Biochemist: The target is a thioredoxin-dependent peroxiredoxin from a Thermoplasmata archaeon: MVGAGQPAPDFQEKLQDGTSFRLSSLRGKPVVLYFYPKADTPGCTIEAKGFRDHYSEFQKAGVQIVGVSTDDCPDQQAFATKYGLPFPLVADHGKRVANAYGVLRPTGTAKRVTFFIDPDGAIAEVVDVSDAAQHVERARARYL

The starting nanobody, numbered sequentially along its chain, is: EVQLVESGGGLVQAGGSLRLSCVASGITSLSYEMAWYRQPPGNERDWVATIILSKPTYADSVKGRFTVSRDNAKNTLYLQMNSLEPEDTATYYCWDELYEIWGQGTLVTVSS

Folding the sequences together gives this model.
Amino acid sequence: MVGAGQPAPDFQEKLQDGTSFRLSSLRGKPVVLYFYPKADTPGCTIEAKGFRDHYSEFQKAGVQIVGVSTDDCPDQQAFATKYGLPFPLVADHGKRVANAYGVLRPTGTAKRVTFFIDPDGAIAEVVDVSDAAQHVERARARYL
Amino acid sequence: EVQLVESGGGLVQAGGSLRLSCVASGITSLSYEMAWYRQPPGNERDWVATIILSKPTYADSVKGRFTVSRDNAKNTLYLQMNSLEPEDTATYYCWDELYEIWGQGTLVTVSS
Repeated sequence: MVGAGQPAPDFQEKLQDGTSFRLSSLRGKPVVLYFYPKADTPGCTIEAKGFRDHYSEFQKAGVQIVGVSTDDCPDQQAFATKYGLPFPLVADHGKRVANAYGVLRPTGTAKRVTFFIDPDGAIAEVVDVSDAAQHVERARARYL
Repeated sequence: EVQLVESGGGLVQAGGSLRLSCVASGITSLSYEMAWYRQPPGNERDWVATIILSKPTYADSVKGRFTVSRDNAKNTLYLQMNSLEPEDTATYYCWDELYEIWGQGTLVTVSS
């Protein structure tokens, strides 16, 4: 797993709506890159709703929220639509992003880990806790 | 190689409407963030609108009159321009944030 002080591995993948996204396009802005195991499950829903409920505050602070799971575009889109999620969800179906970050589990799903990425692209902090709500609270404490 | 081609420009009377298209080629999908700019004759390029996912933002001068949208299946970005004014006369460009490229532009002329 990549850690604090290391450059965040760059990637280009599709988002829930099928558009292309590259992490390095967010240079100059702080990024909350959070990994979750599977769209529309209880822990993943708690985490996504937490980021949604504070999204306007993060936008005002200039902080970019990006979610990643190994779900495909249709499943990520269904998740975003069902819960009104306004931020990018990366469809890492090929598991390349989870593997590059060292968070891919043997089950083929991502571990719940959040990376706080500085505007220069370096990882400033890693949140590796099982409690889904803590990922949102740690992001709020750091940036809001 | 990724290329953007704008179309739909032309001559229109004040108060009229036009729809511009920007077709992307050399890619399998549009970029997450795309934008429209315009360059009035003899001036610099000015920002018109940005779309991120499905969320547009607009310059104050066009808000309520212009609508940006896209069709991801067709790799096409649109700009619907209503209630056109002579000050909207410009060459309109689309911008792709991911590839950092411009289209060649399409001229819009609004006569009084």

Structural biologist: All structures and shifts in binding here are computed, and none has been confirmed by measurement.

Biochemist: What does p.Leu98Ile do in the binder's CDR3?

Structural biologist: Leu98 lies against target Gln12, Ser20 and Arg22, and its backbone hydrogen-bonds to Arg22. The change is predicted to be damaging. No reliable pose emerges, so contacts cannot explain why, and the starting design remains the parent.

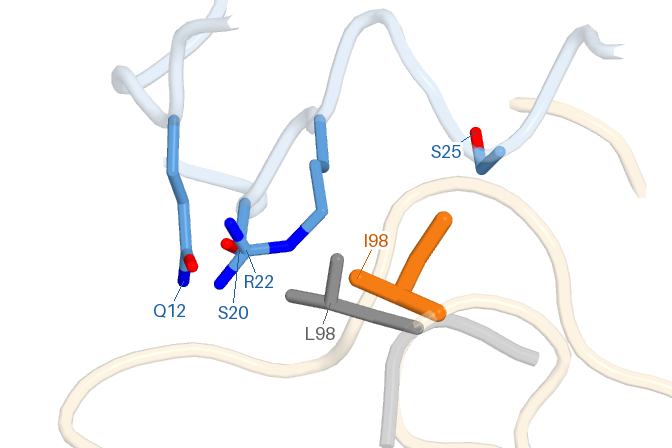
p.Leu98Ile near target Gln12, Ser20 and Arg22, with the old side chain gray, the new one orange and target residues blue. The close-ups each come from a single predicted structure, whose polar contacts are dashed; some don't hold up in repeat predictions, and the text doesn't count them.

Biochemist: And next door, p.Glu97Gln?

Structural biologist: Glu97 only grazes target Ser25. Computed binding goes up, making this the new parent. Gln97 hydrogen-bonds to the Ser25 backbone, though binder Tyr32 loses contact with target Pro88. The likely benefit is that an amide can donate a hydrogen bond, which a carboxylate cannot.

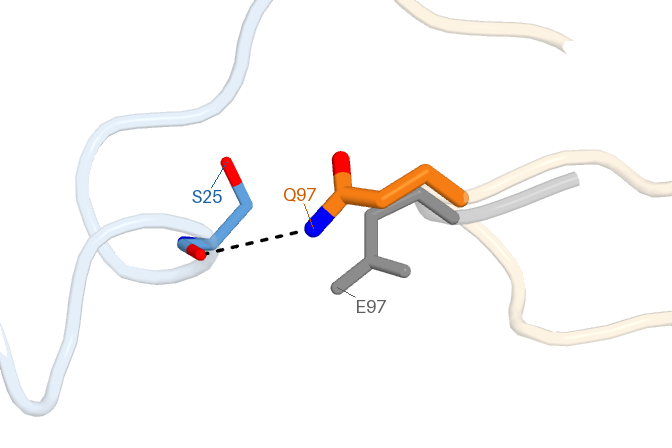
p.Glu97Gln beside target Ser25.

Biochemist: How about p.Leu98Ser?

Structural biologist: Leu98 now rests on target Ser20 and Arg22. This candidate underperforms in silico. Ser98 keeps the backbone bond to Arg22 and adds one to the Ser20 backbone, but the packing goes. So do binder Ser29's bond to Ser20 and the links from binder Arg70 and Asn72 to target Asp17. Serine is probably too small to hold this spot.

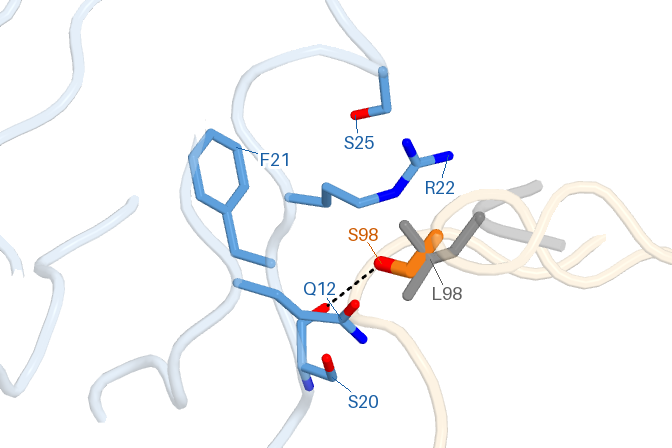
p.Leu98Ser among target Ser20, Phe21 and Arg22.

Biochemist: In CDR1, what about p.Ser31Arg?

Structural biologist: Ser31 just brushes target Thr19 and Ser20. With arginine, the binder is much less likely to bind, by the model, and has no dependable pose. Crowding is conceivable, but no contacts establish it.

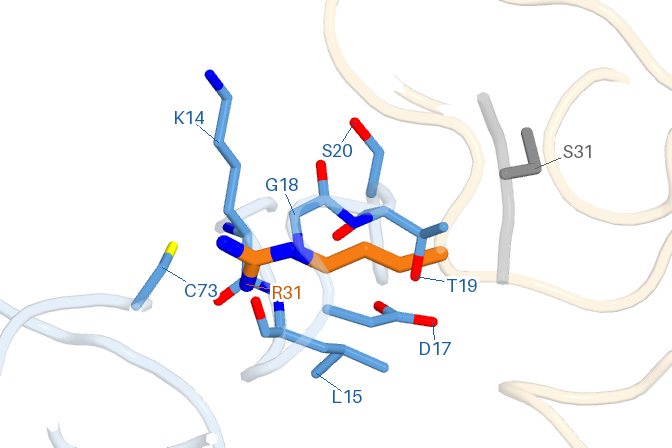
p.Ser31Arg laid onto the parent's pose, near target Asp17, Thr19 and Ser20.

Biochemist: What happens with p.Tyr32Thr?

Structural biologist: Tyr32, also in CDR1, packs against target Leu15 and Phe21 and pairs backbone to backbone with Ser20. Threonine is predicted to be tolerated, with no real gain, so the parent keeps tyrosine. Thr32 retains Leu15 and the pairing, loses Phe21, and adds hydrogen bonds to Thr19 and the Ser20 backbone. These may offset the missing ring.

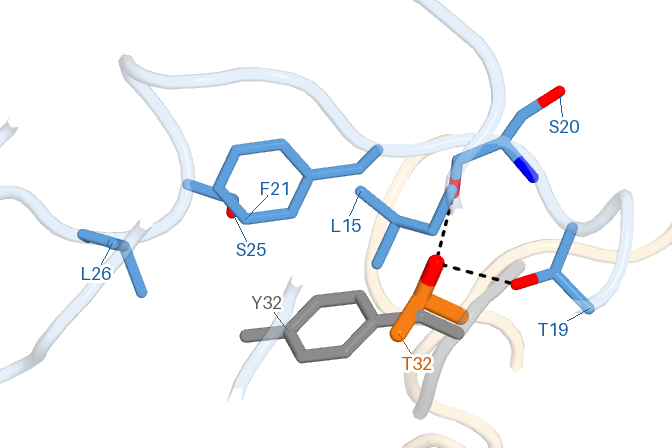
p.Tyr32Thr with target Leu15, Thr19, Ser20 and Phe21.

Biochemist: And p.Leu98Phe?

Structural biologist: Leu98 still sits on target Ser20 and Arg22. Computed binding goes down sharply, and the model finds no convincing placement. A rigid ring may be too bulky here.

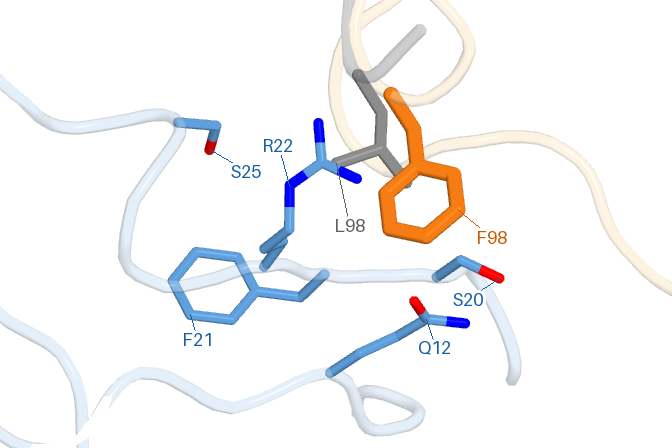
p.Leu98Phe near target Ser20, Phe21 and Arg22.

Biochemist: What does p.Leu30Pro do?

Structural biologist: Leu30, in CDR1, hydrogen-bonds to target Ser20 through both backbones. Proline is predicted to be damaging. That bond survives, but binder Asn72 lets go of the target's Asp17 backbone, and binder Tyr99 of Gln12. Proline's constrained backbone may shift how the nanobody sits.

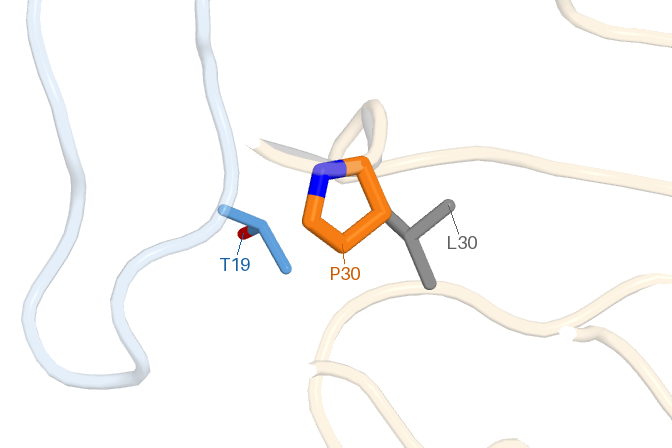
p.Leu30Pro beside target Thr19.

Biochemist: What about p.Leu98Ile on the current parent?

Structural biologist: Leu98 contacts target Ser20 and Arg22, with its backbone bonded to Arg22. This time the candidate outperforms in silico and becomes the parent. Ile98 keeps those contacts and adds Phe21, while binder Tyr32 gains packing on Ser20. Isoleucine's branch, nearer the backbone, may fit this strand more snugly. Only Gln97 distinguishes this from the first candidate, so the effect seems to depend on its neighbor.

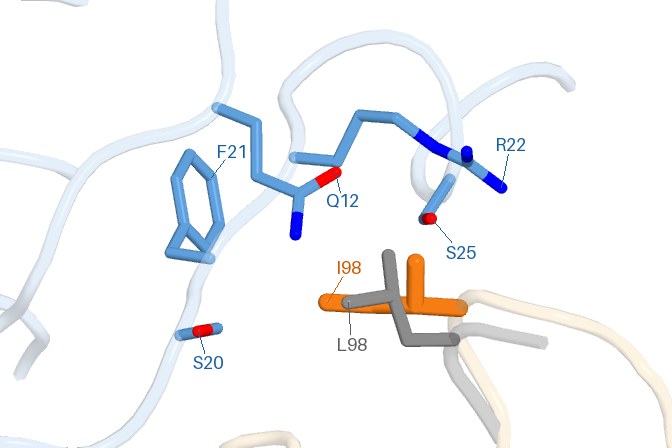
p.Leu98Ile with target Ser20, Phe21 and Arg22.

Biochemist: And p.Tyr32Trp?

Structural biologist: Tyr32 now covers target Leu15, Ser20, Phe21 and Pro88, alongside its backbone pairing. Tryptophan is predicted to be advantageous and is carried forward. Its partners are the same, so the larger ring presumably covers this mostly nonpolar patch more fully.

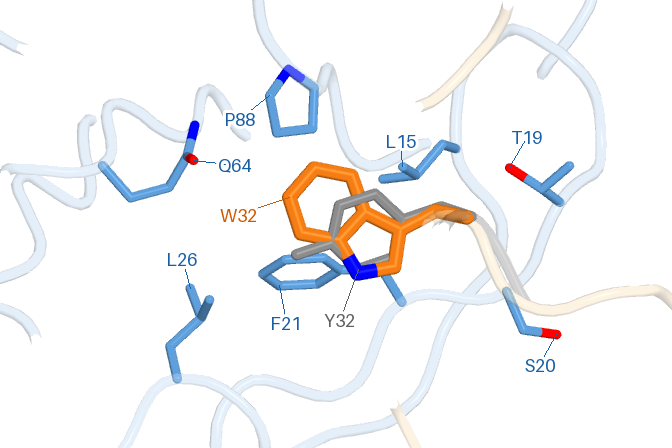
p.Tyr32Trp among target Leu15, Ser20, Phe21 and Pro88.

Biochemist: How does p.Leu30Tyr fare?

Structural biologist: Leu30 provides a backbone bond to target Ser20. The candidate underperforms badly in silico, with no trustworthy pose. A backbone contact does not explain that, though leucine might help shape the loop.

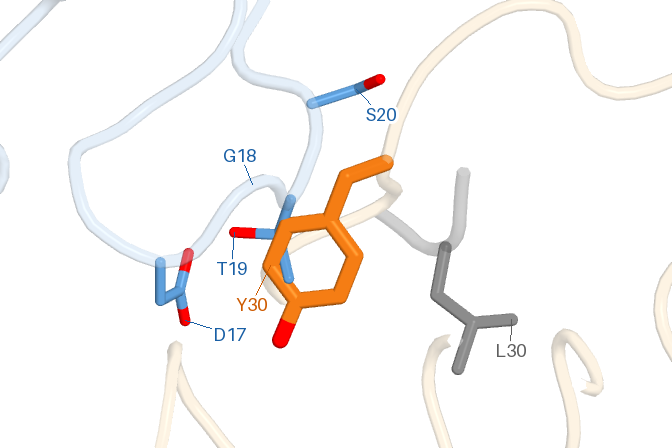
p.Leu30Tyr laid onto the parent's pose, near target Asp17, Gly18, Thr19 and Ser20.

Biochemist: What about p.Ser31Ala?

Structural biologist: Ser31 has only glancing contact with target Thr19 and Ser20. Yet computed binding goes down steeply, and no firm pose remains. Bulk cannot account for both alanine and arginine. The serine hydroxyl may support the loop, though the contacts don't show it.

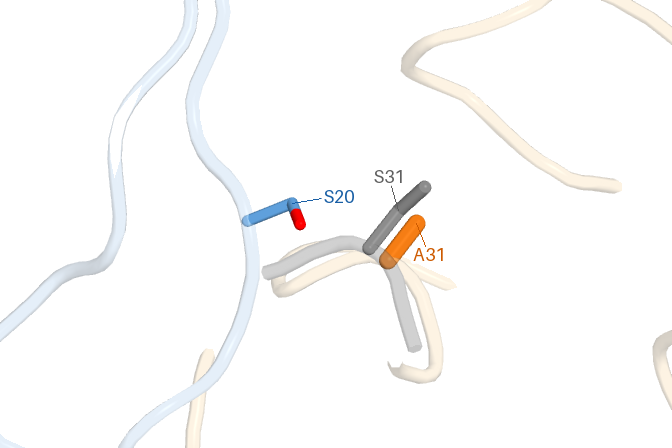
p.Ser31Ala laid onto the parent's pose, beside target Ser20.

Biochemist: Back in CDR3, what does p.Tyr99Gly do?

Structural biologist: Tyr99 hydrogen-bonds to target Gln12. The glycine candidate is less likely to bind, by the model. It merely skims Arg22, and the lost Gln12 bond is the probable cost, perhaps along with a floppier loop.

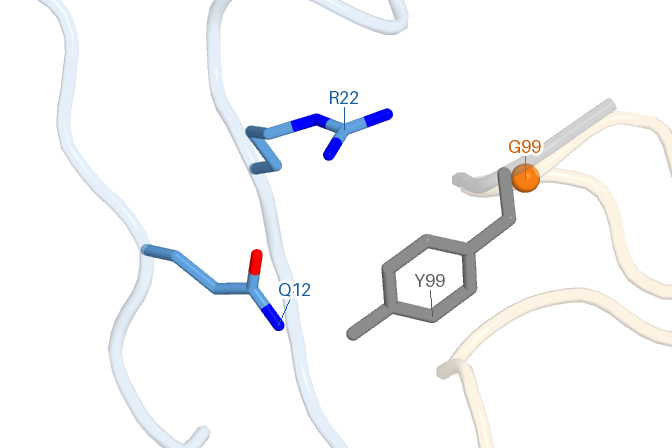
p.Tyr99Gly near target Gln12 and Arg22.

Biochemist: And p.Glu100Lys?

Structural biologist: Glu100, in CDR3, has no lasting contact with the target. Computed binding goes up, and lysine joins the parent. Lys100 hydrogen-bonds to the backbone of target Ser25, and Leu53 in the binder's CDR2 gains packing on target Gln16. As at position 97, replacing an acid with a hydrogen-bond donor seems to suit Ser25.

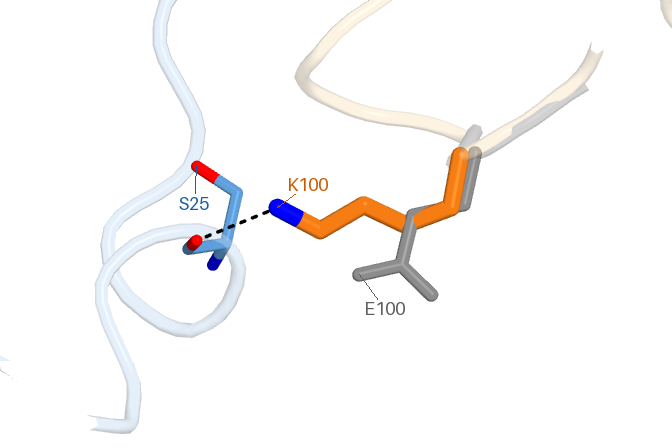
p.Glu100Lys beside target Ser25.

Biochemist: What happens with p.Trp32Lys?

Structural biologist: Trp32 lies across target Leu15, Ser20, Phe21 and Pro88. Lysine is predicted to be severely damaging, leaving no credible pose. A flexible, charged side chain is probably a poor match for that greasy surface.

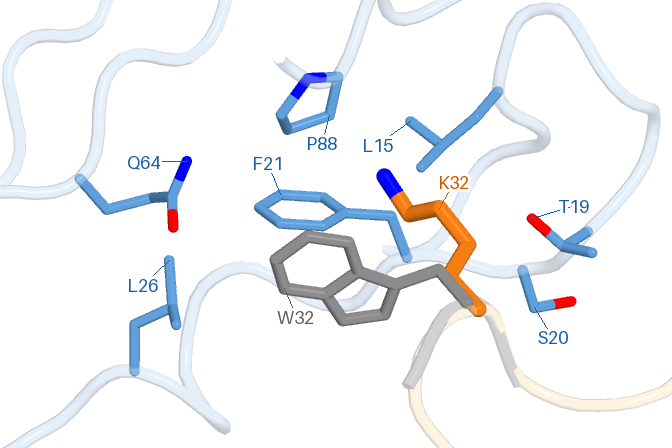
p.Trp32Lys laid onto the parent's pose, near target Leu15, Phe21 and Pro88.

Biochemist: How about p.Tyr99Trp?

Structural biologist: Tyr99 still bonds to target Gln12. This candidate is far less likely to bind, by the model. Trp99 makes no persistent target contact. Together with glycine, that suggests tyrosine's hydroxyl matters, and an aromatic ring alone is not enough.

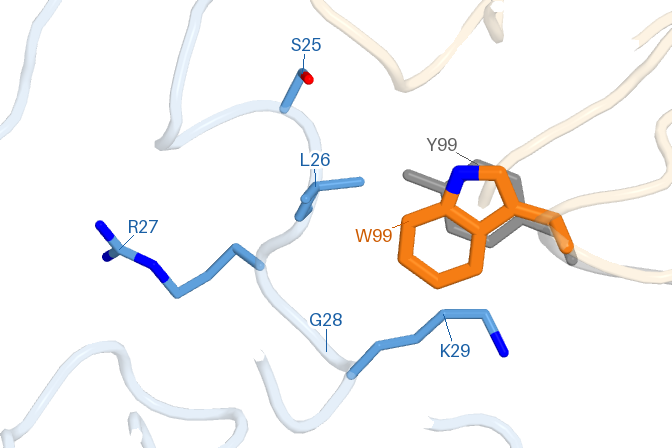
p.Tyr99Trp with the parent laid onto the candidate's pose, near target Ser25, Leu26 and Arg27.

Biochemist: And p.Trp32Leu?

Structural biologist: Trp32 packs on target Leu15, Ser20, Phe21 and Pro88, and pairs with the Ser20 backbone. Leucine underperforms heavily in silico, without a reliable pose. Being nonpolar appears insufficient: leucine offers neither a broad ring nor threonine's compensating hydrogen bonds.

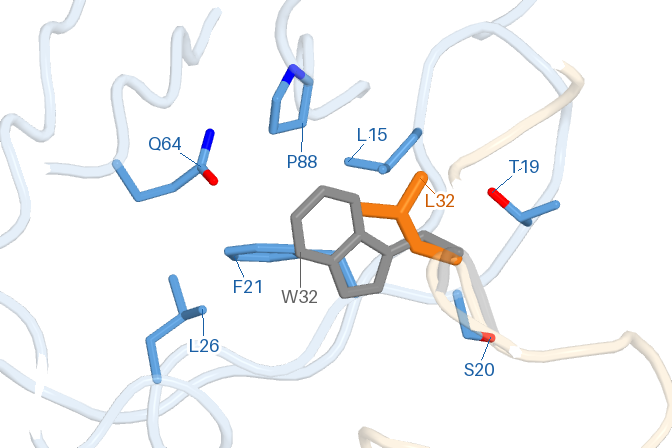
p.Trp32Leu laid onto the parent's pose, near target Leu15, Phe21 and Pro88.

Biochemist: Which design comes out best overall?

Structural biologist: The one with p.Tyr32Trp + p.Glu97Gln + p.Leu98Ile + p.Glu100Lys. It is far more likely to bind than the starting design, by the model, and its predicted interface is confident.

Its sequence is: EVQLVESGGGLVQAGGSLRLSCVASGITSLSWEMAWYRQPPGNERDWVATIILSKPTYADSVKGRFTVSRDNAKNTLYLQMNSLEPEDTATYYCWDQIYKIWGQGTLVTVSS

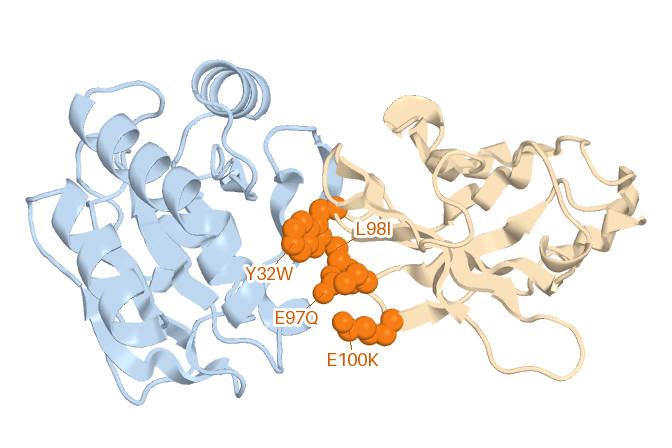
The whole final complex, with the target pale blue, the binder pale orange and side chains that differ from the start as orange spheres.

Biochemist: So what does this target want from a binder?

Structural biologist: The predictions favor a binder that grips the target strand around Ser20. In CDR1, Ser29 hydrogen-bonds to that residue, and the backbones of positions 30 and 32 pair with it. A broad aromatic at 32, preferably tryptophan, covers target Leu15, Phe21 and Pro88, while binder Leu53 packs on Leu15 and Gln16.

In CDR3, they favor hydrogen-bond donors over acids at 97 and 100, with glutamine and lysine reaching target Ser25. Position 98 suits a medium aliphatic side chain against target Ser20, Phe21 and Arg22, ideally isoleucine once Gln97 is present. Tyr99 supplies the bond to target Gln12.

They argue against serine or phenylalanine at 98, lysine or leucine at 32, and glycine or tryptophan at 99. They also favor leaving binder Leu30 and Ser31 alone: those side chains show little target contact, yet every replacement tried lowers computed binding.